Target, the fatty acid-binding protein of Tyrophagus putrescentiae: MVQLNGSYKLEKSDNFDAFLKELGVNFVTRNLAKSASPTVEVIVDGDSYTIKTSSTLKNSEIKFKLGEEFEEDRADGKKVQTSVTKEGDNKLVQVQKGDKPVTIVREFSEEGLTVTATVNGVTSVRFYKRQ

Starting nanobody, numbered sequentially along the chain: QVQLQESGGGLVQAGDSLRLSCTTSGSILRKYLMGWFRQAPGEEREFGASINPGGGTLYADSVKGRFTISRDNAKNTVYLQMNSLKAEDTAVYYCAALKYLFGASSDDDVYWGQGTQVTVSS

A model of the two together, with the target as the first chain:
């Protein structure tokens, strides 16, 4: 059983600029995001989750219960309805609804956290090393 | 509405230092993220350095340790101190201002200066 609780530091990033561009994020923000190295903190309490992302650019936080919709502020400036489900013991699947649906898959391992985000067929993969 | 004017560019030799200034049309430095971007001929404009309203800074890997962004809120001016200049730093340097980093996605929320040329000869 993989421990989900923990702190994870960005180590590798693939295609994130293209993903943000497809999402509609402005040029300046995309370029700043390329230079950022955020830390993700995951806190699990039963079926309740808190995922905090911190960097020199922005600190953000989502709190949710599995299967329950919540409103999320997205990087493109829109508020979207989001839900998160769990697959097996190591995978969280987040779906952001709206005119540009986004799927975010968080896969946990002993090494860290792999985040795969897709919008309109454009996929970004980012790996965060377990701290 | 927001106007930005860069100055301080010029021709220098590799290893030299140069300081760029960006003067803003109003008292925006406590509300806007300010950044320096650069564009070499035939290249896309690329991020160099930024300073957020709280004073936090961020640097591209290509300039980290050599460039320093700073500001003087009383003078409505952002600076880029460039040390140990290399030929590859040759570019037009642009000041940018962004009111909302996240939560806003309109290109109308980004203001650019006209740019100042920096040329580094080897």
């Amino acid at each position: 059983m993989v421990q989900l609780n923990g702190s994870y530091k960005l180590e590798k990033s693939d295609n994130f600029d293209a993903f943000l561009k497809e999402l509609g994020v402005n040029f300046v923000t995309r370029n700043l995001a390329k230079s950022a190295s955020p830390t993700v903190e995951v806190i699990v309490d039963g079926d309740s989750y808190t995922i905090k992302t911190s960097s020199t650019l922005k600190n953000s936080e989502i709190k949710f219960k599995l299967g329950e919709e919540f409103e999320e502020d997205r990087a493109d400036g829109k508020k979207v309805q989001t839900s998160v489900t769990k697959e097996g013991d190591n995978k969280l699947v987040q779906v952001q609804k709206g005119d540009k649906p986004v799927t975010i898959v968080r896969e946990f391992s002993e090494e860290g956290l792999t985040v795969t985000a897709t919008v309109n067929g454009v996929t970004s993969v980012r790996f965060y090393k377990r701290q | 509405q927001v106007q930005l004017q860069e100055s301080g560019g010029g021709l220098v030799q590799a290893g030299d230092s140069l300081r760029l200034s960006c003067t803003t049309s109003g008292s925006i430095l406590r509300k806007y993220l300010m950044g320096w971007f650069r564009q070499a001929p035939g290249e896309e404009r690329e991020f160099g350095a930024s300073i957020n309203p709280g004073g936090g800074t961020l640097y591209a890997d290509s300039v980290k340790g050599r460039f320093t962004i700073s500001r003087d809120n009383a003078k409505n001016t952002v600076y880029l101190q460039m040390n140990s200049l290399k030929a590859e730093d040759t570019a037009v340097y642009y000041c940018a201002a962004l009111k909302y980093l996240f939560g806003a996605s309109s290109d109308d929320d980004v203001y650019w200066g006209q740019g100042t040329q920096v040329t580094v000869s080897s």

All structures and binding effects here were computed, and none is an experimental finding.

## Variant 1

Three CDR3 edits came together: Leu101 to Ile, Phe102 to Val and Asp107 to Glu. Leu101 had rested against target Thr29 and Leu57, and Phe102 against those plus Lys58 and Ala75. Asp107 had grazed target Asn26 and Phe27.

The edits were predicted to leave binding about unchanged, so the starting design remained the baseline. Ile101 and Val102 held no steady contact, but Glu107 hydrogen-bonded to the target's Phe27 backbone, perhaps compensating.

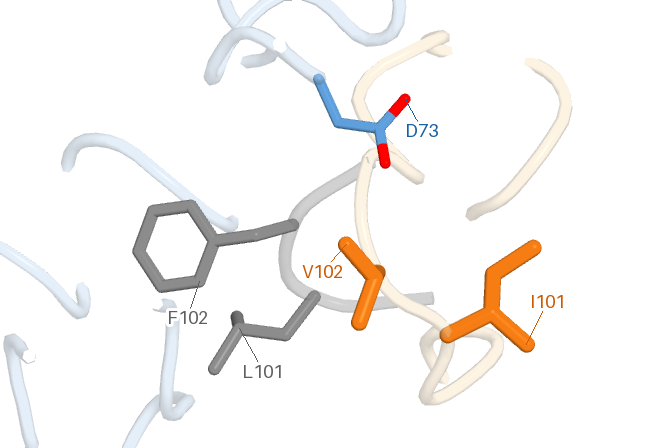
Phe102 to Val and Leu101 to Ile near target Asp73, with the old binder overlaid on the new pose, old side chains gray, new ones orange and target residues blue. Throughout, dashed lines are the polar contacts of just the one model drawn; the description keeps to bonds found in a majority of the models.

## Variant 2

In CDR3, Leu98 went to Val, Ala104 to Leu and Ser105 to Gln. Leu98 had leaned on the target's helical Val28, while the others skimmed target Asp76 and Gly77.

If adopted, these edits would be expected only to match the baseline, which stayed. The shorter Val98 hardly reached target Val28, and neither larger side chain found a firm contact.

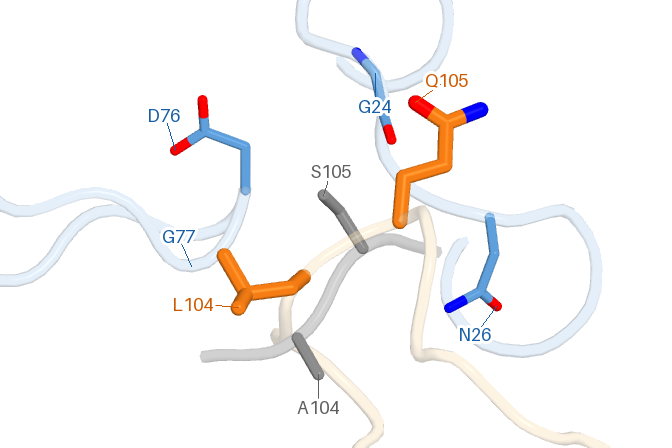
Ser105 to Gln and Ala104 to Leu beside target Gly24, Asn26, Asp76 and Gly77.

## Variant 3

Gly103 went to Ser and Asp107 to Gly. Gly103 had brushed target Ala75 and Gly77, and Asp107 target Asn26 and Phe27.

According to the prediction, this variant bound much like the baseline, and it was set aside. Ser103 made only light contacts and Gly107 no steady ones, although binder Ala104 gained a backbone hydrogen bond with target Asp76. A small side chain seemed tolerable at 103.

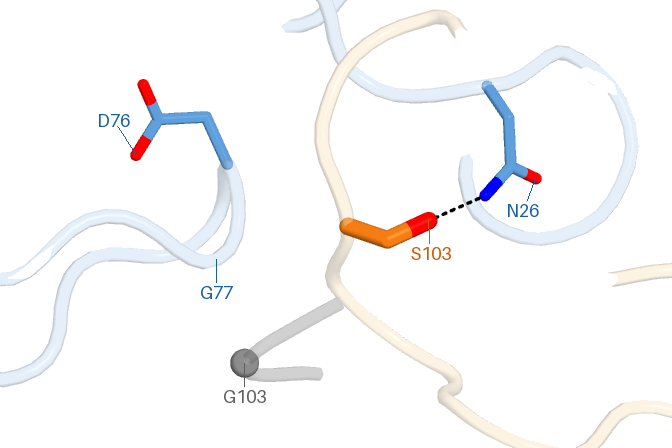
Gly103 to Ser near target Asn26, Asp76 and Gly77, with the old binder overlaid on the new pose.

## Variant 4

Phe102 went to Trp and Asp107 to Glu. The Phe102 ring had sat among target Thr29, Leu57, Lys58 and Ala75, with Asp107 just reaching Asn26 and Phe27.

Relative to the baseline, predicted binding was about the same, and neither edit was kept. Trp102 had no steady contact, while the longer Glu107 again bonded to the target's Phe27 backbone, possibly offsetting the loss.

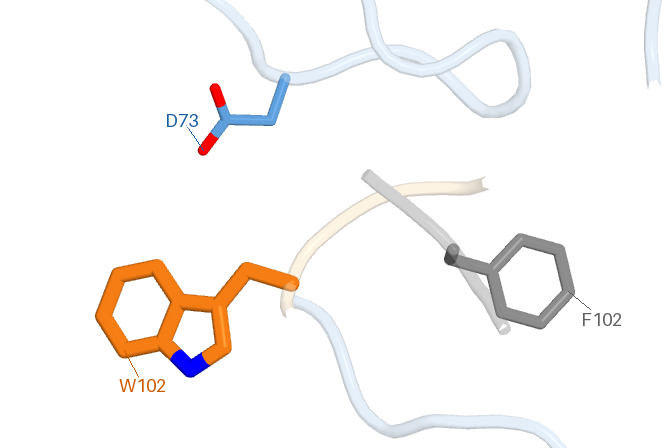
Phe102 to Trp near target Asp73, with the old binder overlaid on the new pose.

## Variant 5

In CDR2, Leu58 went to Pro and Tyr59 to Arg. Leu58 had covered target Leu32, Ser35 and Leu57, while Tyr59 only grazed Ser35.

The pair weakened predicted binding and was dropped. Pro58 merely brushed target Thr56, and Arg59 still grazed Ser35. Uncovering the target's two leucines was the likely cost.

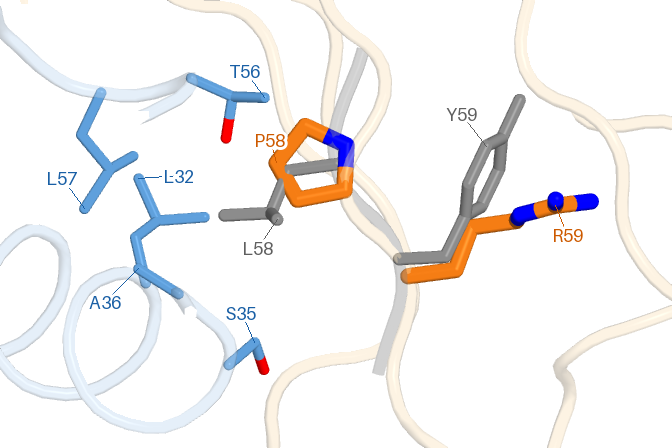
Leu58 to Pro and Tyr59 to Arg facing target Leu32, Ser35, Ala36, Thr56 and Leu57.

## Variant 6

Leu33 in CDR1 went to Phe, and Ala104 to Ser. Leu33 had touched target Leu32, and Ala104 had skimmed target Asp76 and Gly77.

With these edits, the baseline was outperformed in the prediction, and both were carried forward. Phe33 only grazed target Leu57, and Ser104 stayed as loose as its predecessor. Binder Leu101, however, gained contact with target Leu32 and a backbone hydrogen bond to Asn26, so the benefit may have been indirect.

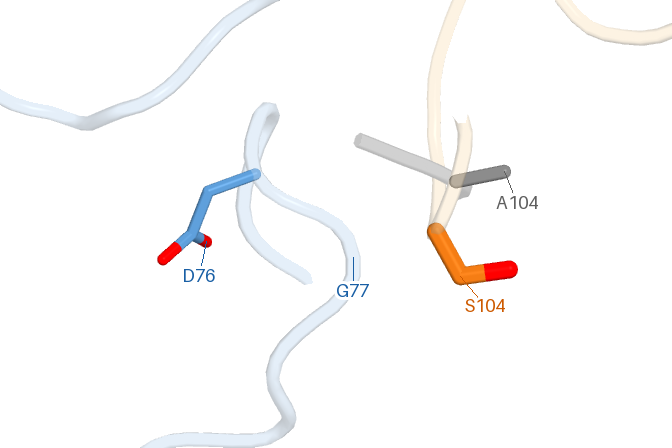
Ala104 to Ser beside target Asp76 and Gly77.

## Variant 7

Leu98 went to Glu, Gly103 to Ala and Ser105 to Asp. Leu98 had rested on target Val28, Gly103 had shared a backbone hydrogen bond with target Gly77, and Ser105 had brushed target Asn26.

The prediction had this variant binding better, and it became the baseline. Glu98 hydrogen-bonded to target Asn26 and Thr29, replacing bonds from the binder's Leu101 backbone. Ala103 and Asp105 touched lightly, while binder Phe33 and Leu101 settled against target Leu57. Either the new polar bonds or the closer packing could have helped.

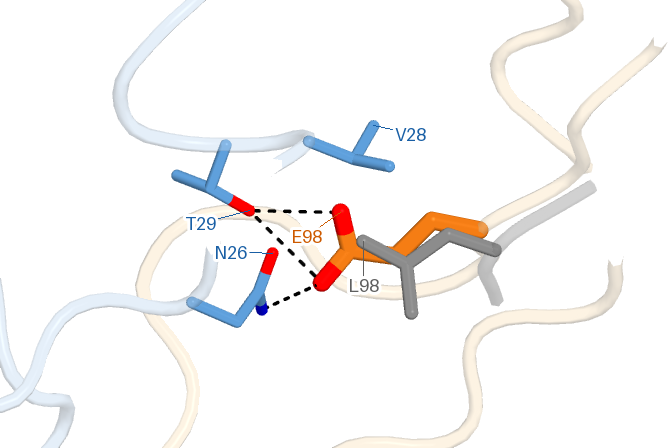
Leu98 to Glu among target Asn26, Val28 and Thr29.

## Variant 8

Leu101 went to Glu and Phe102 to Tyr. Leu101 had lain against target Thr29, Leu32 and Leu57. Phe102 had contacted target Thr29, Ala33, Lys58 and Ala75, with a backbone bond to Gly77.

Against the baseline, modelled binding was far worse, and the edits were discarded. Glu101 just reached target Lys58, and Tyr102 had no steady contact. A charge probably suited this largely nonpolar patch poorly, though the added hydroxyl could also have mattered.

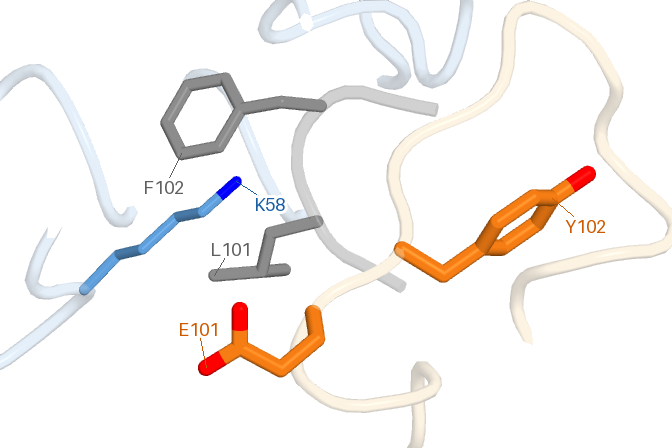
Phe102 to Tyr and Leu101 to Glu near target Lys58, with the old binder overlaid on the new pose.

## Variant 9

Leu58 went to Tyr and Leu101 to His. Both had contacted target Leu32, with Leu58 also reaching Ser35 and Ala36, and Leu101 reaching Thr29 and Leu57.

These edits sharply weakened predicted binding and were not kept. The variant could not be placed reliably on the target, leaving no contacts to interpret. Rigid, more polar rings may have fitted poorly around target Leu32.

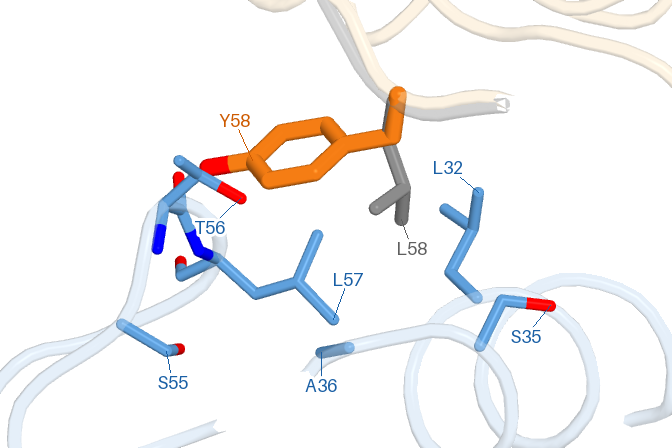
Leu58 to Tyr near target Leu32, Ser35, Ala36 and Leu57, with the variant overlaid on the earlier design's pose.

## Variant 10

Leu101 went to Ile and Ser104 to Met. Leu101 had spanned target Thr29, Leu32 and Leu57, while Ser104 skimmed Asp76 and Gly77.

Had the edits gone ahead, the baseline would have been the better predicted binder, so it stayed. Met104 gained contact with target Gly77 and Lys79, but Ile101 retained only target Leu32. Branching near the backbone may have limited its reach.

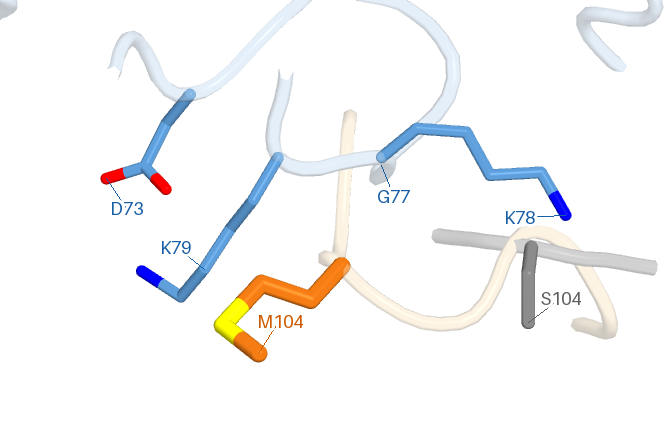
Ser104 to Met near target Asp73, Gly77, Lys78 and Lys79, with the old binder overlaid on the new pose.

## Variant 11

Binder Thr57, in CDR2, went to Leu, and Glu98 to Ile. Thr57 had made no steady contact, and Glu98 had hydrogen-bonded to target Asn26 and Thr29.

According to the prediction, this variant bound better, and it became the baseline. Ile98 nestled against target Val28 and Leu32, while the binder's new Leu57 only grazed target Thr56. The backbones of binder Tyr100 and Phe47 bonded to target Asn26 and Asn31, respectively. Ile98 plausibly covered the nonpolar helix face while the backbone took over bonding to Asn26.

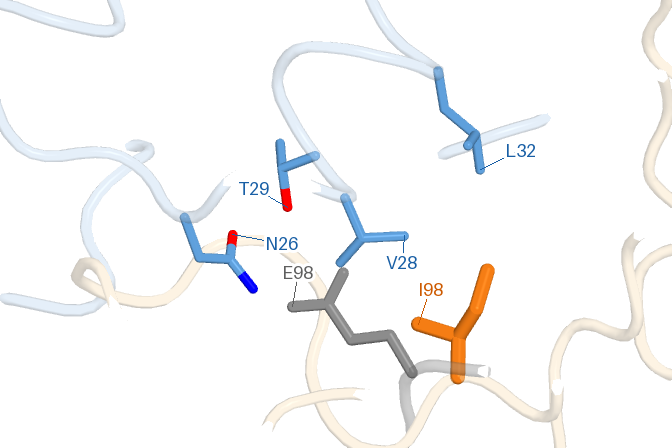
Glu98 to Ile among target Asn26, Val28, Thr29 and Leu32.

## Variant 12

Binder Asn52 went to Phe, Leu57 to Thr and Tyr100 to Lys. Asn52 had hydrogen-bonded to the backbone of target Thr56, which binder Leu57 brushed. Tyr100's backbone had bonded to target Asn26.

Predicted binding fell below the baseline, which was retained. Phe52 met target Leu57 but could not form the hydrogen bond, Thr57 still brushed target Thr56, and Lys100 hardly touched Asn26. The lost bonds, along with looser helix contact at binder Ile98 and Leu101, probably contributed.

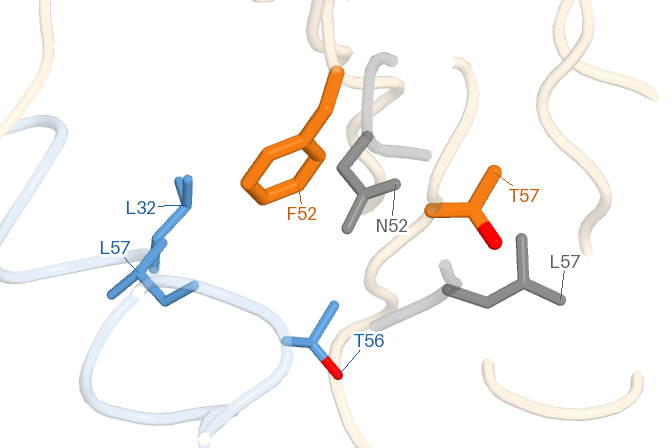
Asn52 to Phe and binder Leu57 to Thr near target Leu32, Thr56 and Leu57.

## Variant 13

Ile98 went to Glu and Tyr100 to Lys. Ile98 had covered target Val28 and Leu32, and Tyr100's backbone had bonded to target Asn26.

The pair was predicted to weaken binding and was dropped. Glu98 bonded to target Asn26 but gave up the nonpolar contacts, and Lys100 made no steady contact. That trade seemed unfavorable, although neither edit was isolated.

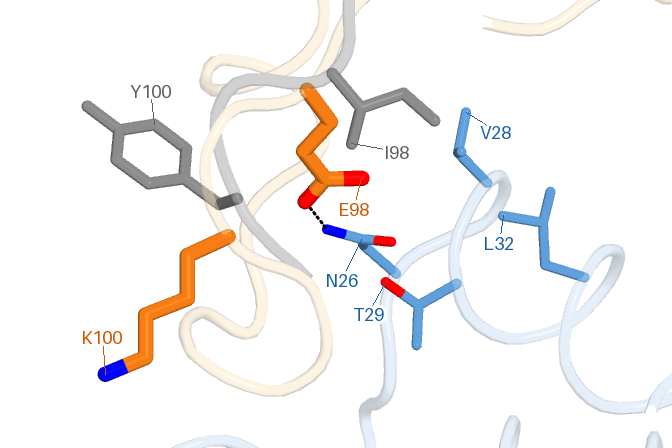
Ile98 to Glu and Tyr100 to Lys near target Asn26, Val28, Thr29 and Leu32.

## Variant 14

Tyr32 in CDR1 went to Asn, Asn52 to Phe and Ile98 to Glu. Tyr32 had lacked steady contact, Asn52 had bonded to target Thr56, and Ile98 had rested on target Val28 and Leu32.

The baseline remained the better binder in the prediction and was kept. Asn32 stayed out of contact, Phe52 lay against target Leu32, Thr56 and Leu57, and Glu98 bonded to target Asn26. The added aromatic contact apparently could not replace what Asn52 and Ile98 had supplied.

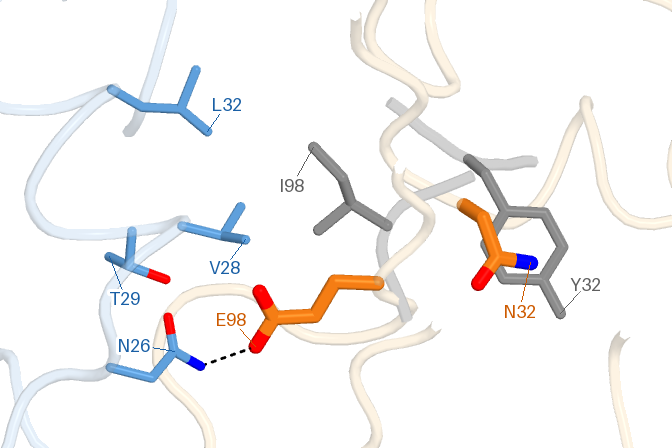
Ile98 to Glu and Tyr32 to Asn, shown with target Asn26, Val28, Thr29 and Leu32.

## Variant 15

Ile98 went to Leu and Ala103 to Arg. Ile98 had contacted target Val28 and Leu32, and Ala103 had shared backbone hydrogen bonds with target Asn26 and Ala75.

According to the prediction, this variant bound far worse, and it was discarded. Leu98 kept only target Val28, while Arg103 skimmed the surrounding loops without the backbone bonds. Since Leu98 had served in earlier baselines, arginine's bulk was the likelier cause.

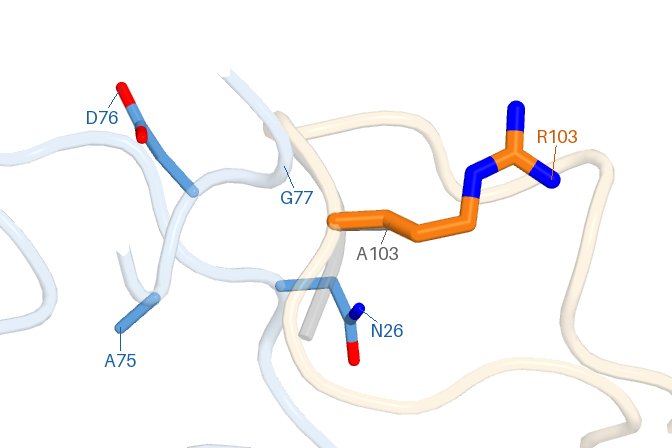
Ala103 to Arg near target Asn26, Ala75, Asp76 and Gly77.

## Variant 16

Binder Leu57 went to Thr and Ser106 to Asn. They had lightly touched target Thr56 and Asn26, respectively.

Relative to the baseline, binding was expected to be about the same, and the baseline stood. Both replacements kept those light contacts. This suggested that Ile98, more than binder Leu57, had driven the gain in variant 11.

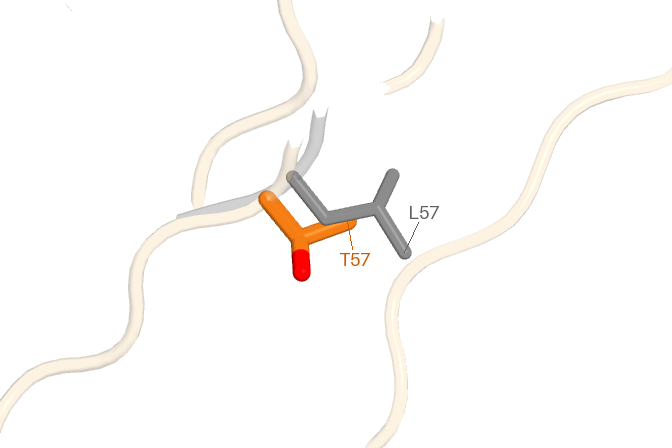
Binder Leu57 to Thr, with no target residue close enough to draw.

## Variant 17

Leu101 went to Ile and Ala103 to Thr. Leu101 had leaned on target Val28 and Thr29, and Ala103's backbone had bonded to target Asn26 and Ala75.

The edits weakened predicted binding and were not carried forward. Ile101 shifted to target Leu57. Thr103 bonded to target Asn26 but lost Ala75, and binder Tyr100 and Ser104 also lost hydrogen bonds. Two side chains branching near the backbone may have disturbed the loop's fit.

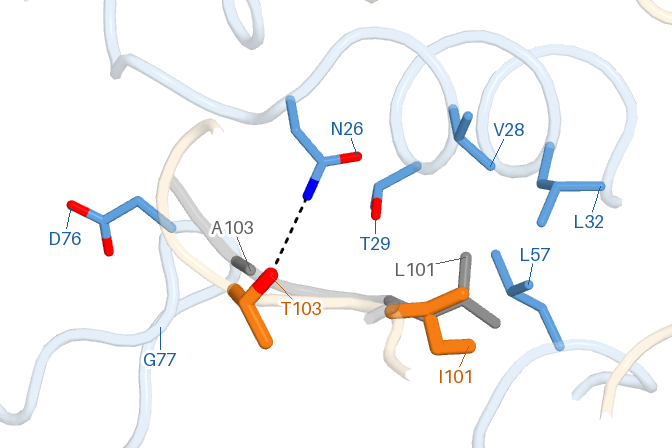
Ala103 to Thr and Leu101 to Ile near target Asn26, Val28, Thr29, Leu57 and Asp76.

## Variant 18

Asn52 went to Tyr, Leu58 to Ala and Leu101 to Gln. Asn52 had bonded to target Thr56, Leu58 had covered target Leu32 and Ser35, and Leu101 had covered target Val28 and Thr29.

If adopted, these edits would have left the baseline far ahead in predicted binding, so they were dropped. No dependable placement on the target emerged. Removing a hydrogen bond and two nonpolar anchors together was probably too much.

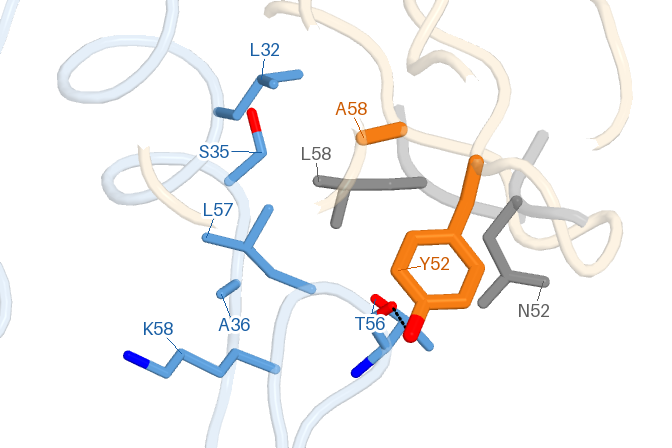
Asn52 to Tyr and Leu58 to Ala, shown with target Leu32, Ser35, Thr56 and Leu57.

## Final design

Variant 11 was the best overall, predicted to bind far better than the start, with a confidently modelled interface. It carried Leu33 to Phe, Thr57 to Leu, Leu98 to Ile, Gly103 to Ala, Ala104 to Ser and Ser105 to Asp.

Final sequence: QVQLQESGGGLVQAGDSLRLSCTTSGSILRKYFMGWFRQAPGEEREFGASINPGGGLLYADSVKGRFTISRDNAKNTVYLQMNSLKAEDTAVYYCAAIKYLFASDSDDDVYWGQGTQVTVSS

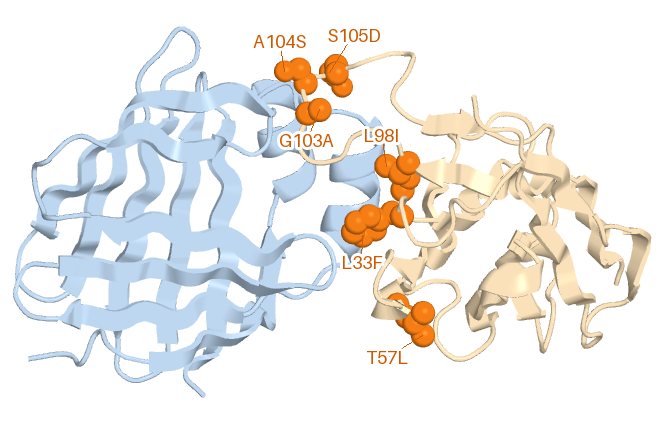
The final complex, with the target pale blue, the binder pale orange and side chains that differ from the start as orange spheres.

The predictions favored nonpolar cover for the target helix from Phe27 to Ser35, especially Val28 and Leu32. Binder Ile98, Leu58 and Leu101 supplied it, helped by Val110 and the framework rings Phe37 and Phe47. Binder Phe33 and Phe102 covered target Leu57, with Phe102 also reaching Thr29, Lys58 and Ala75.

Along the target's loops, the favored design used small or polar residues. Binder Asn52 bonded to the backbone of target Thr56, while the backbones of Tyr100, Ala103 and Ser104 bonded to target Asn26, Ala75 and Asp76. Binder Asp105 formed a salt bridge with target Arg30. Binder positions 57 and 106 appeared tolerant.

Most edits came in groups, so single-position lessons remain inferences. The predictions disfavored variants with polar or charged residues at binder position 101, replacements for Leu58, aromatics at 52, or Thr or Arg at 103. Ile101 was tolerated only in the starting design, and Glu98, though part of an earlier gain, was less favored than Ile.